# Mutating a minibinder against a TfoX C-terminal domain

The binder covers a patch of the TfoX C-terminal domain-containing protein where loops run into helices, presenting backbone groups, a histidine, arginines and nonpolar side chains, including a tryptophan. The binder itself is a helical miniprotein of 63 residues.

Target sequence: MSPTNPTTSDPVSTIRNLGPASDAGYARAGITSATQLRDLGPDAAYAMLMAAGTQPHFIGYYALVMGLQGRPWNDCKGDEKKALRVRFDAIKTRAARDETAAPAGIERFLDQIGVGTKR

Starting binder: SEEEIRERVRLGLIVETIMRAIDELGLNMDDEEEAELAERIAMEYVKNMSKEEFDRHVEKAKQ

A model of the two together, with the target as the first chain:
């Protein structure tokens, strides 16, 4: 039996450390349920967030890792935090290598000269 | 349990507020003093949130 349902009621913000604004951010990346997020795991999910344009924050990454373990974000200390920094940096490096688009700075430059942001 | 929901809501609001503070103030989280500042700002914000506003988040999370 394959009960495909277009409606989901299991928001990502039910995961510890993820607040109500996380639902919109993950939805932009195509992640619309906590079950989906748990199945992906933290590294794949964070890579998808970055690919969708979310600005990377180390605390956003390790809060996600901790939350998927049912732990508060401030449990992340010492050697555990250092290990997660290595993982976070690797995700950022892989995303940069996979990206062939213009840097985010060119979009900001266009905004500064008023192209596409004013009507 | 309601106690668990309340803690989840509190933690989620703190983490979101940390990231908002970083973005709005241009803080460098690799700098320990700036990281502590972002955390202090977020914890104060959630601590000072009205009971009514916090309870609305809790009721939403019970859905």
């Amino acid at each position: 039996m394959s009960p495909t349902n277009p409606t989901t009621s299991d928001p990502v913000s039910t995961i510890r450390n993820l607040g109500p604004a996380s639902d919109a951010g993950y939805a932009r990346a195509g992640i619309t349920s906590a079950t989906q997020l748990r199945d992906l795991g933290p590294d794949a999910a964070y890579a998808m967030l970055m690919a969708a344009g979310t600005q990377p924050h180390f605390i956003g990454y390790y809060a996600l890792v901790m939350g998927l373990q049912g732990r508060p974000w401030n449990d992340c200390k010492g050697d555990e935090k250092k290990a997660l920094r290595v993982r976070f940096d690797a995700i950022k490096t892989r995303a940069a290598r996979d990206e062939t688009a213009a840097p985010a700075g060119i979009e900001r430059f266009l905004d500064q000269i008023g192209v596409g942001t004013k009507r | 349990s309601e106690e668990e929901i309340r803690e989840r809501v509190r933690l989620g609001l703190i983490v979101e507020t940390i990231m908002r503070a970083i973005d709005e103030l241009g803080l460098n989280m690799d700098d320990e003093e700036e990281a502590e500042l972002a955390e202090r700002i977020a914890m104060e914000y959630v601590k000072n949130m009205s009971k009514e506003e916090f309870d609305r988040h809790v009721e939403k999370a019970k859905q």

Every structure and binding effect here is computed rather than measured. Each step mutates the baseline, meaning the best design so far, and is compared with it. Mutated positions always belong to the binder.

## Step 1: E to D at position 16

Problem: Binder E16, on the first helix, lies against target G19, P20 and A21 and hydrogen-bonds to the backbone of G19, A21 and S22. Would shortening it to D hurt how this binder sticks?

Solution: No, it is actually predicted to help, and this becomes the baseline. D16 touches target G19 and A21, keeping the A21 backbone bond, while binder E39 gains a hydrogen bond to target W73. A shorter acid may sit more comfortably at the start of this target helix, where backbone amides favor negative charge.

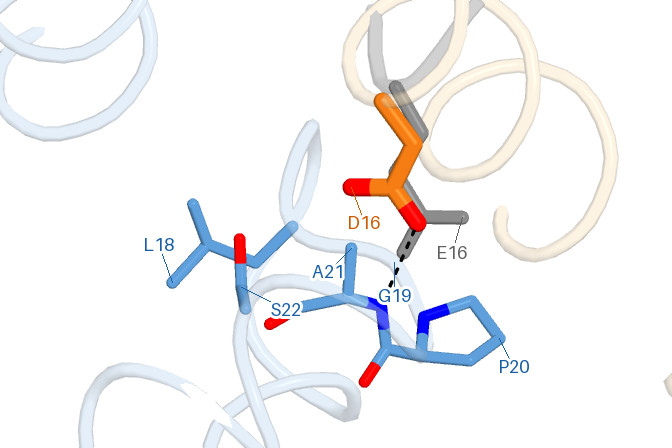
E to D at position 16 beside target G19 to S22, with the old side chain gray, the new one orange and target residues blue. Dashes in these pictures mark polar contacts in a single prediction; the text follows the consensus of the predictions, so the two can differ.

## Step 2: L to D at position 11

Problem: Binder L11, on the first helix, rests against target R16 and W73. Would you keep the D variant or drop it?

Solution: Either way; predicted binding hardly shifts, so the baseline stays. D11 forms a salt bridge with target R16 and still touches W73, but binder E39 loses its hydrogen bond to that tryptophan. Gain and loss may cancel.

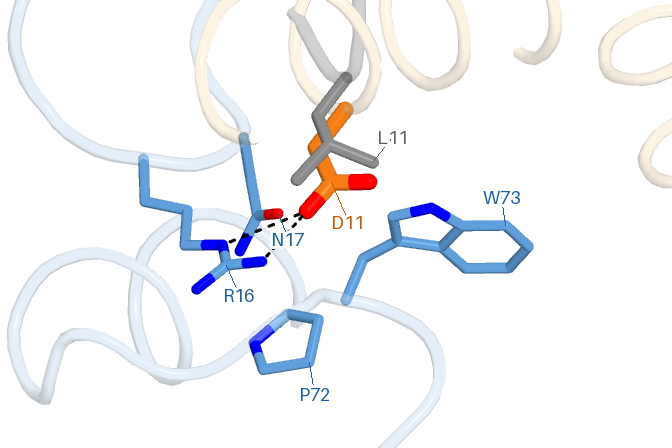
L to D at position 11, near target R16 and W73.

## Step 3: L to F at position 13, D to K at position 23

Problem: On the binder's first helix, L13 touches target P20 and D23 hydrogen-bonds to target H57. Would you expect these mutations to destabilize the complex?

Solution: Yes, the complex is predicted to be less stable. F13 still meets target P20, but K23 has no lasting partner. The lost hydrogen bond is a plausible cause, though neither mutation is tested alone.

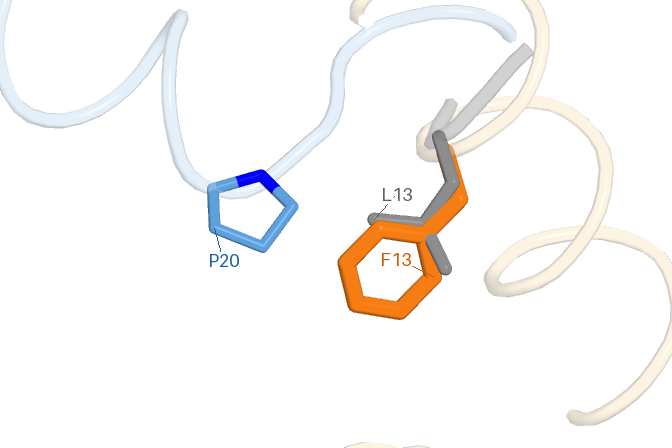
L to F at position 13, beside target P20.

## Step 4: R to K at position 8, L to M at position 13

Problem: Binder R8, early in the first helix, leans on target T14, and L13 on target P20. Would this variant bind more weakly than the baseline, or more strongly?

Solution: More weakly, by prediction. K8 stays against target T14 and adds a backbone hydrogen bond, while M13 slips off target P20. The new bond may not repay the lost nonpolar contact.

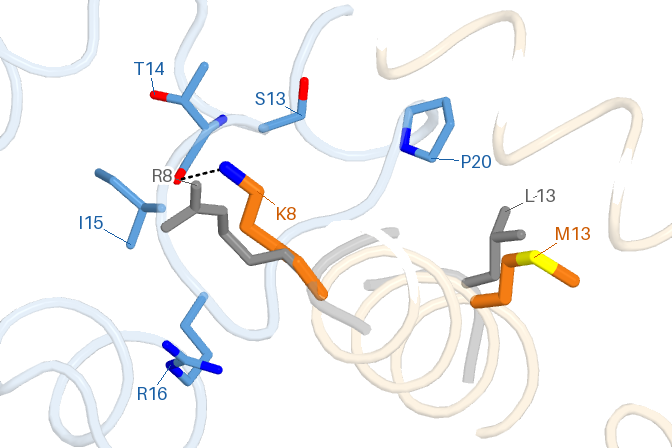
R to K at position 8 and L to M at position 13, with target T14 and P20.

## Step 5: I to F at position 14

Problem: Binder I14, on the first helix, sits against target W73. Would F hurt how the binder sticks?

Solution: Yes, it is predicted to hurt badly. F14 still touches target W73, but binder L11 loses contact with that ring and binder E39 loses its hydrogen bond to it. The bulkier side chain probably crowds its neighbors.

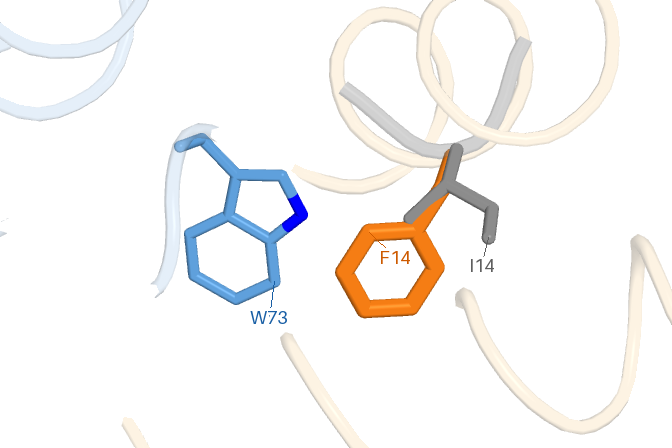
I to F at position 14, beside target W73.

## Step 6: R to Q at position 8, M to E at position 29

Problem: Binder R8 touches target T14, and M29, in the binder's loop, touches target I59. Would you keep this variant or drop it?

Solution: Keep it; predicted binding improves, and both mutations enter the baseline. Q8 hydrogen-bonds to the backbone of target T14. E29 lies against target H57 and hydrogen-bonds to it and to the F58 backbone. An acid plausibly suits the start of this target helix too, although the credit cannot be divided between the mutations.

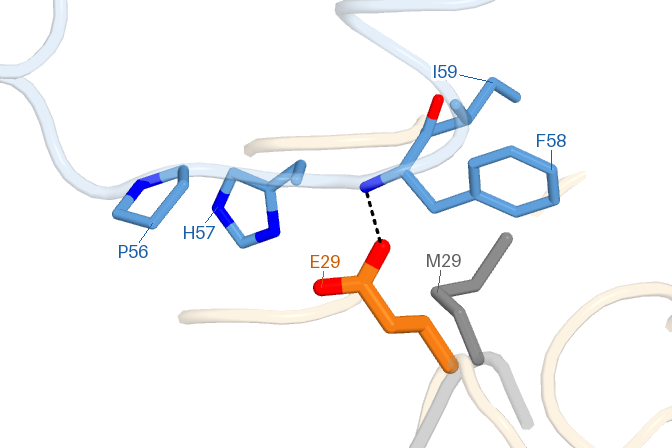
M to E at position 29, near target H57, F58 and I59.

## Step 7: Q to G at position 8, L to G at position 13

Problem: Binder Q8 bonds to the backbone of target T14, and L13 covers target P20. Would you expect glycines here to destabilize the complex?

Solution: Yes, the modelled complex is greatly destabilized. Neither glycine holds a contact with the target. Glycine also favors flexibility, so the binder's helix may be loosened.

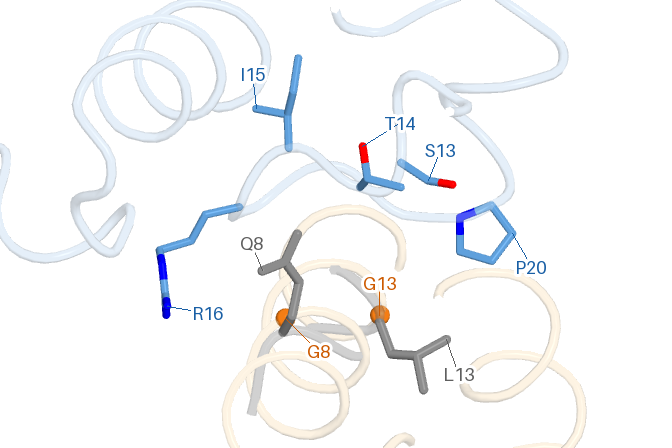
Q to G at position 8 and L to G at position 13, with target T14 and P20.

## Step 8: D to H at position 16

Problem: Binder D16 nestles against target G19 and A21, bonding to the A21 backbone. Would the H variant bind more weakly or more strongly?

Solution: Far more weakly, according to the prediction. H16 touches only target A21, without the hydrogen bond. Binder L11 also leaves target W73, and binder L13 leaves target P20, suggesting that the ring displaces the helix as well as removing a useful charge.

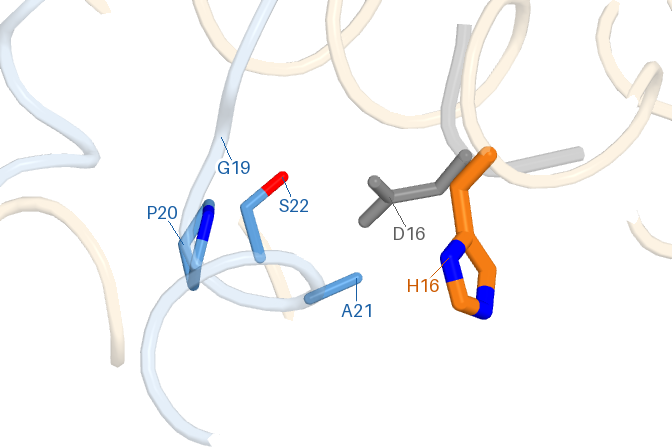
D to H at position 16, beside target G19 to S22.

## Step 9: D to F at position 16, E to I at position 39

Problem: Binder D16 bonds to the backbone of target A21, while E39, on the binder's second helix, now only grazes target I59, Y62 and W73. Would these nonpolar replacements hurt binding?

Solution: Yes, they are predicted to hurt severely. I39 reaches target W73, and F16 touches target A21 without bonding. Binder L11, L13 and V15 lose target W73, P20 and N17, respectively. The resemblance to step 8 casts suspicion on the ring at position 16.

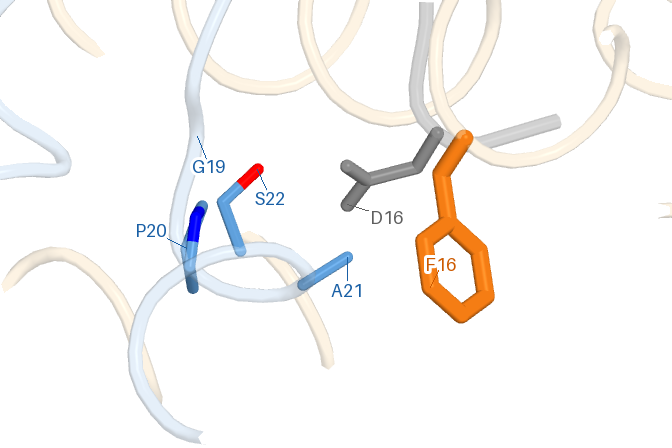
D to F at position 16, beside target G19 to S22.

## Step 10: Q to W at position 8, L to F at position 13

Problem: Binder Q8 hydrogen-bonds to target T14, and L13 meets target P20. Would you keep this aromatic variant or drop it?

Solution: Drop it; predicted binding suffers greatly. W8 abandons target T14 for R16, while F13 stays on target P20. F13 also features in the setback of step 3, so it may fit poorly despite its contact, but losing target T14 could matter too.

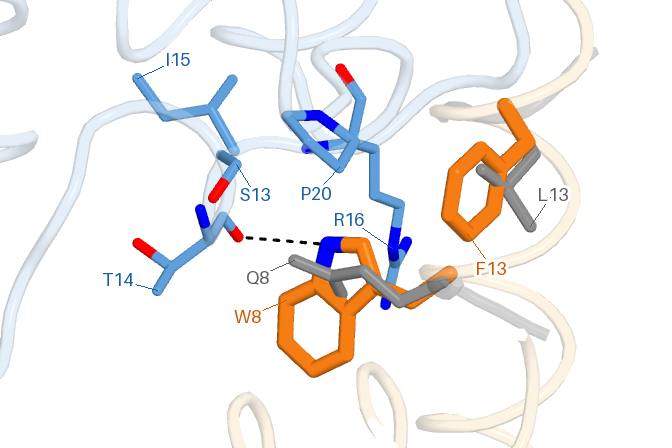
Q to W at position 8 and L to F at position 13, with target T14, R16 and P20.

## Step 11: L to V at position 13, V to I at position 15

Problem: Binder L13 touches target P20, and nearby V15 fits among target N17, A63 and W73. Would you expect these conservative mutations to destabilize the complex?

Solution: Yes, a large loss of stability is predicted. V13 falls short of target P20, I15 trades target N17 for I59, and binder D16 loses target G19. Shrinking one side chain while enlarging the other may tilt the helix.

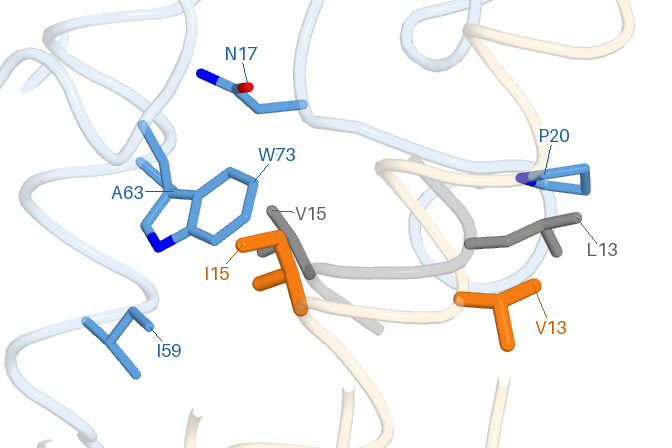
L to V at position 13 and V to I at position 15, with target N17, P20, I59, A63 and W73.

## Step 12: D to P at position 16, I to Q at position 22

Problem: Binder D16 contacts target G19 and A21, while I22, late in the first helix, just brushes target H57 and I59. Would this variant bind more weakly or more strongly?

Solution: Much more weakly, as modelled. Q22 remains marginal and P16 has no stable contact. Binder L13 and V15 lose target P20 and N17, and binder E29 loses its bond to target H57. Proline removes the acid and probably distorts the helix.

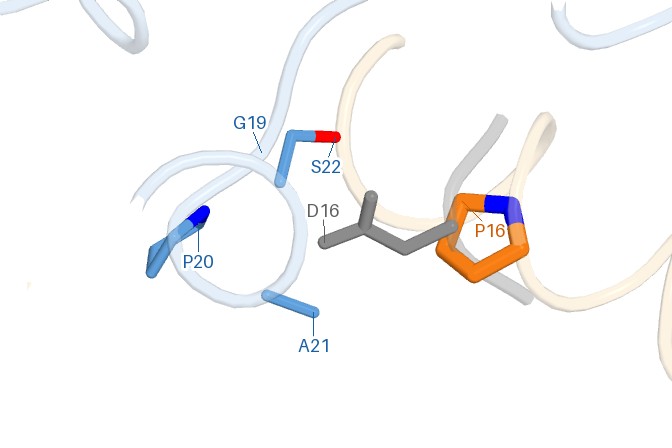
D to P at position 16, beside target G19 to S22.

## Step 13: Q to R at position 8, I to L at position 22

Problem: Binder Q8 bonds to the backbone of target T14, and I22 scarcely reaches target H57 and I59. Would these mutations hurt how the binder sticks?

Solution: No, they are expected to help, and both join the baseline. The restored R8 lies against target T14, and L22 settles on target H57. Binder E29 adds contact with target F58 and a bond to the I59 backbone, and binder E39 now rests on target I59. Leucine's shape may seat the nearby loop better, though R8 could contribute.

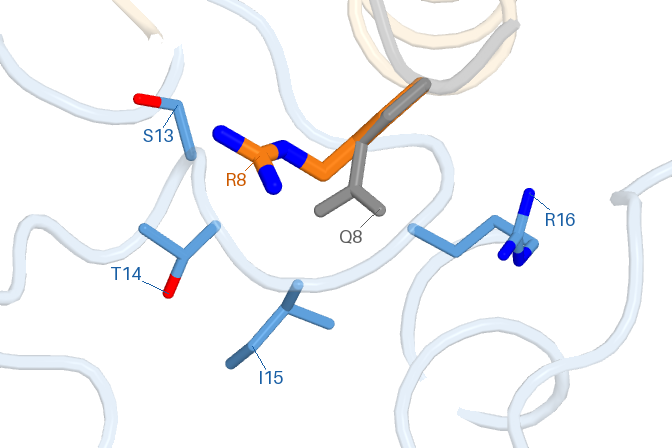
Q to R at position 8, near target S13 to R16.

## Step 14: L to I at position 11, L to F at position 22

Problem: Binder L11 touches target R16, P72 and W73, and L22 touches target H57. Would you keep this variant or drop it?

Solution: Drop it; computed binding suffers. I11 keeps target W73 but exchanges R16 and P72 for N17. F22 stays on target H57, yet binder E29 gives up its latest gains and binder V15 loses target A63. Either new shape could be unsettling its neighbors.

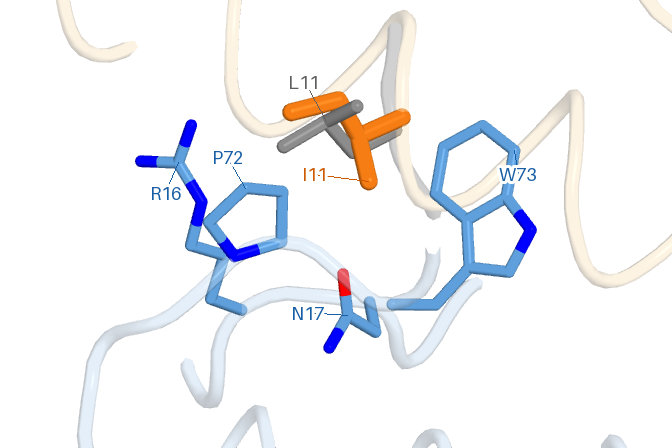
L to I at position 11, among target R16, N17, P72 and W73.

## Step 15: L to D at position 11, I to E at position 14

Problem: Binder L11 and I14 both lie against target W73, with L11 also reaching target R16 and P72. Would you expect acids here to destabilize the complex?

Solution: Yes, the predicted destabilization is large. Binder D11 and E7 form salt bridges with target R16, and E14 hydrogen-bonds to target W73. However, binder R8 loses target T14, binder E39 loses its bond to the tryptophan, and the salt bridge from binder D30 to target R85 gives way to backbone bonds. Since D11 alone is neutral on an earlier baseline, burying a charge at position 14 is the likelier culprit.

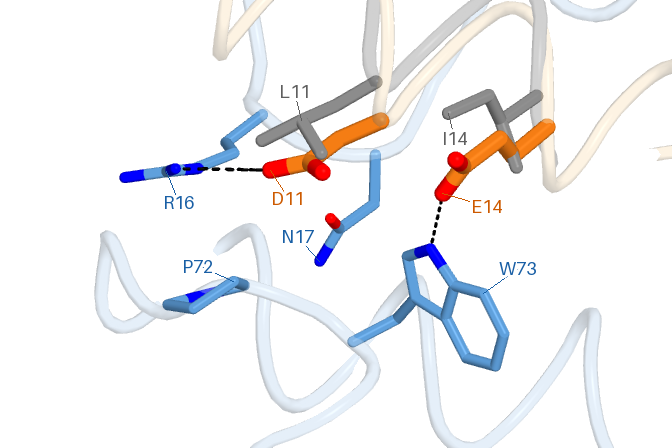
L to D at position 11 and I to E at position 14, with target R16 and W73.

## Step 16: E to W at position 7, D to S at position 16

Problem: Binder E7, on the first helix, skims target R16, while D16 contacts target G19 and A21. Would this variant bind more weakly or more strongly?

Solution: Far more weakly, by prediction. W7 hardly engages target R16, and S16 only grazes target A21. Binder R8 gains a backbone bond to target T14, but binder L13 and M19 lose target P20 and G60, and binder E29 loses its bond to target H57. Small size alone seems insufficient at position 16, though W7 may share the blame.

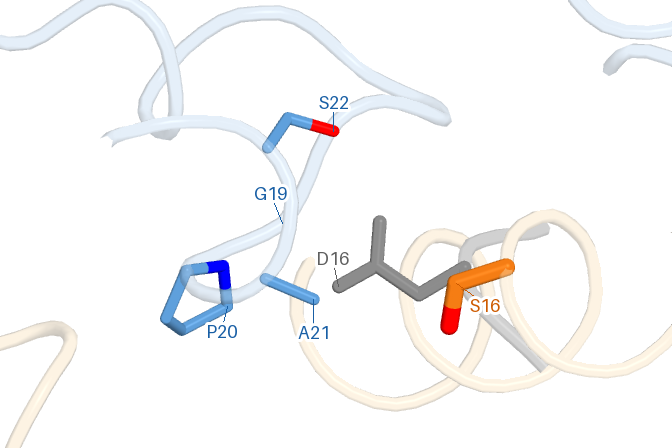
D to S at position 16, beside target G19 to S22.

## Step 17: L to I at position 22, E to V at position 39

Problem: Binder L22 touches target H57, while E39 rests on target I59 and hydrogen-bonds to W73. Would these mutations hurt binding?

Solution: No, the prediction shows no real effect, and the baseline stays. I22 still meets target H57, and V39 lies against target W73. Binder L11 and M43 lose that tryptophan, and binder E29 loses its bond to target I59. The contacts do not explain why these losses cost so little.

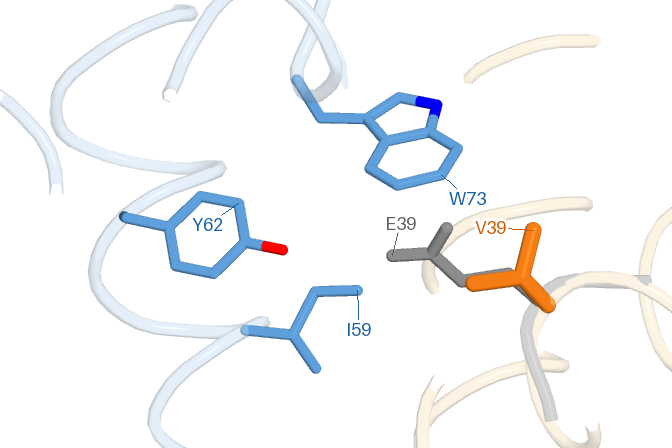
E to V at position 39, near target I59, Y62 and W73.

## The resulting design

The best design comes from step 13: SEEEIRERVRLGLIVDTIMRALDELGLNEDDEEEAELAERIAMEYVKNMSKEEFDRHVEKAKQ

It carries E to D at position 16, I to L at position 22 and M to E at position 29, with position 8 back to R. It is predicted to bind far better than the starting binder, and its interface is modelled with confidence.

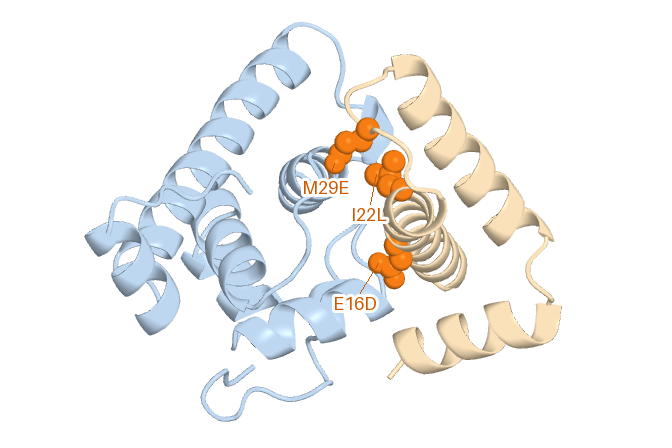
The final complex, with the target pale blue, the binder pale orange and the side chains that differ from the start as orange spheres.

## What this target wants from a binder

The predictions favor acids where target helices begin: a short D at binder position 16 for the backbone of target A21, and E at position 29 for target H57 and the F58 and I59 backbone. Binder D23 and D30 add polar links to target H57 and R85.

They also favor a snug nonpolar face. Binder L11, I14, V15, I18 and M43 surround target W73, binder L13 covers target P20, and binder M19 and L22 meet target H57. R or Q at position 8 keeps target T14 engaged. Position 11 tolerates D, and V at position 39 is tolerated alongside I at position 22.

The predictions disfavor a ring at position 14 or 16 and, probably, a charge at position 14. Every variant that removes the acid at position 16 or replaces L13 fares worse, although L13 is never changed alone. Avoid gaining a new contact at the expense of the neighbors' fit.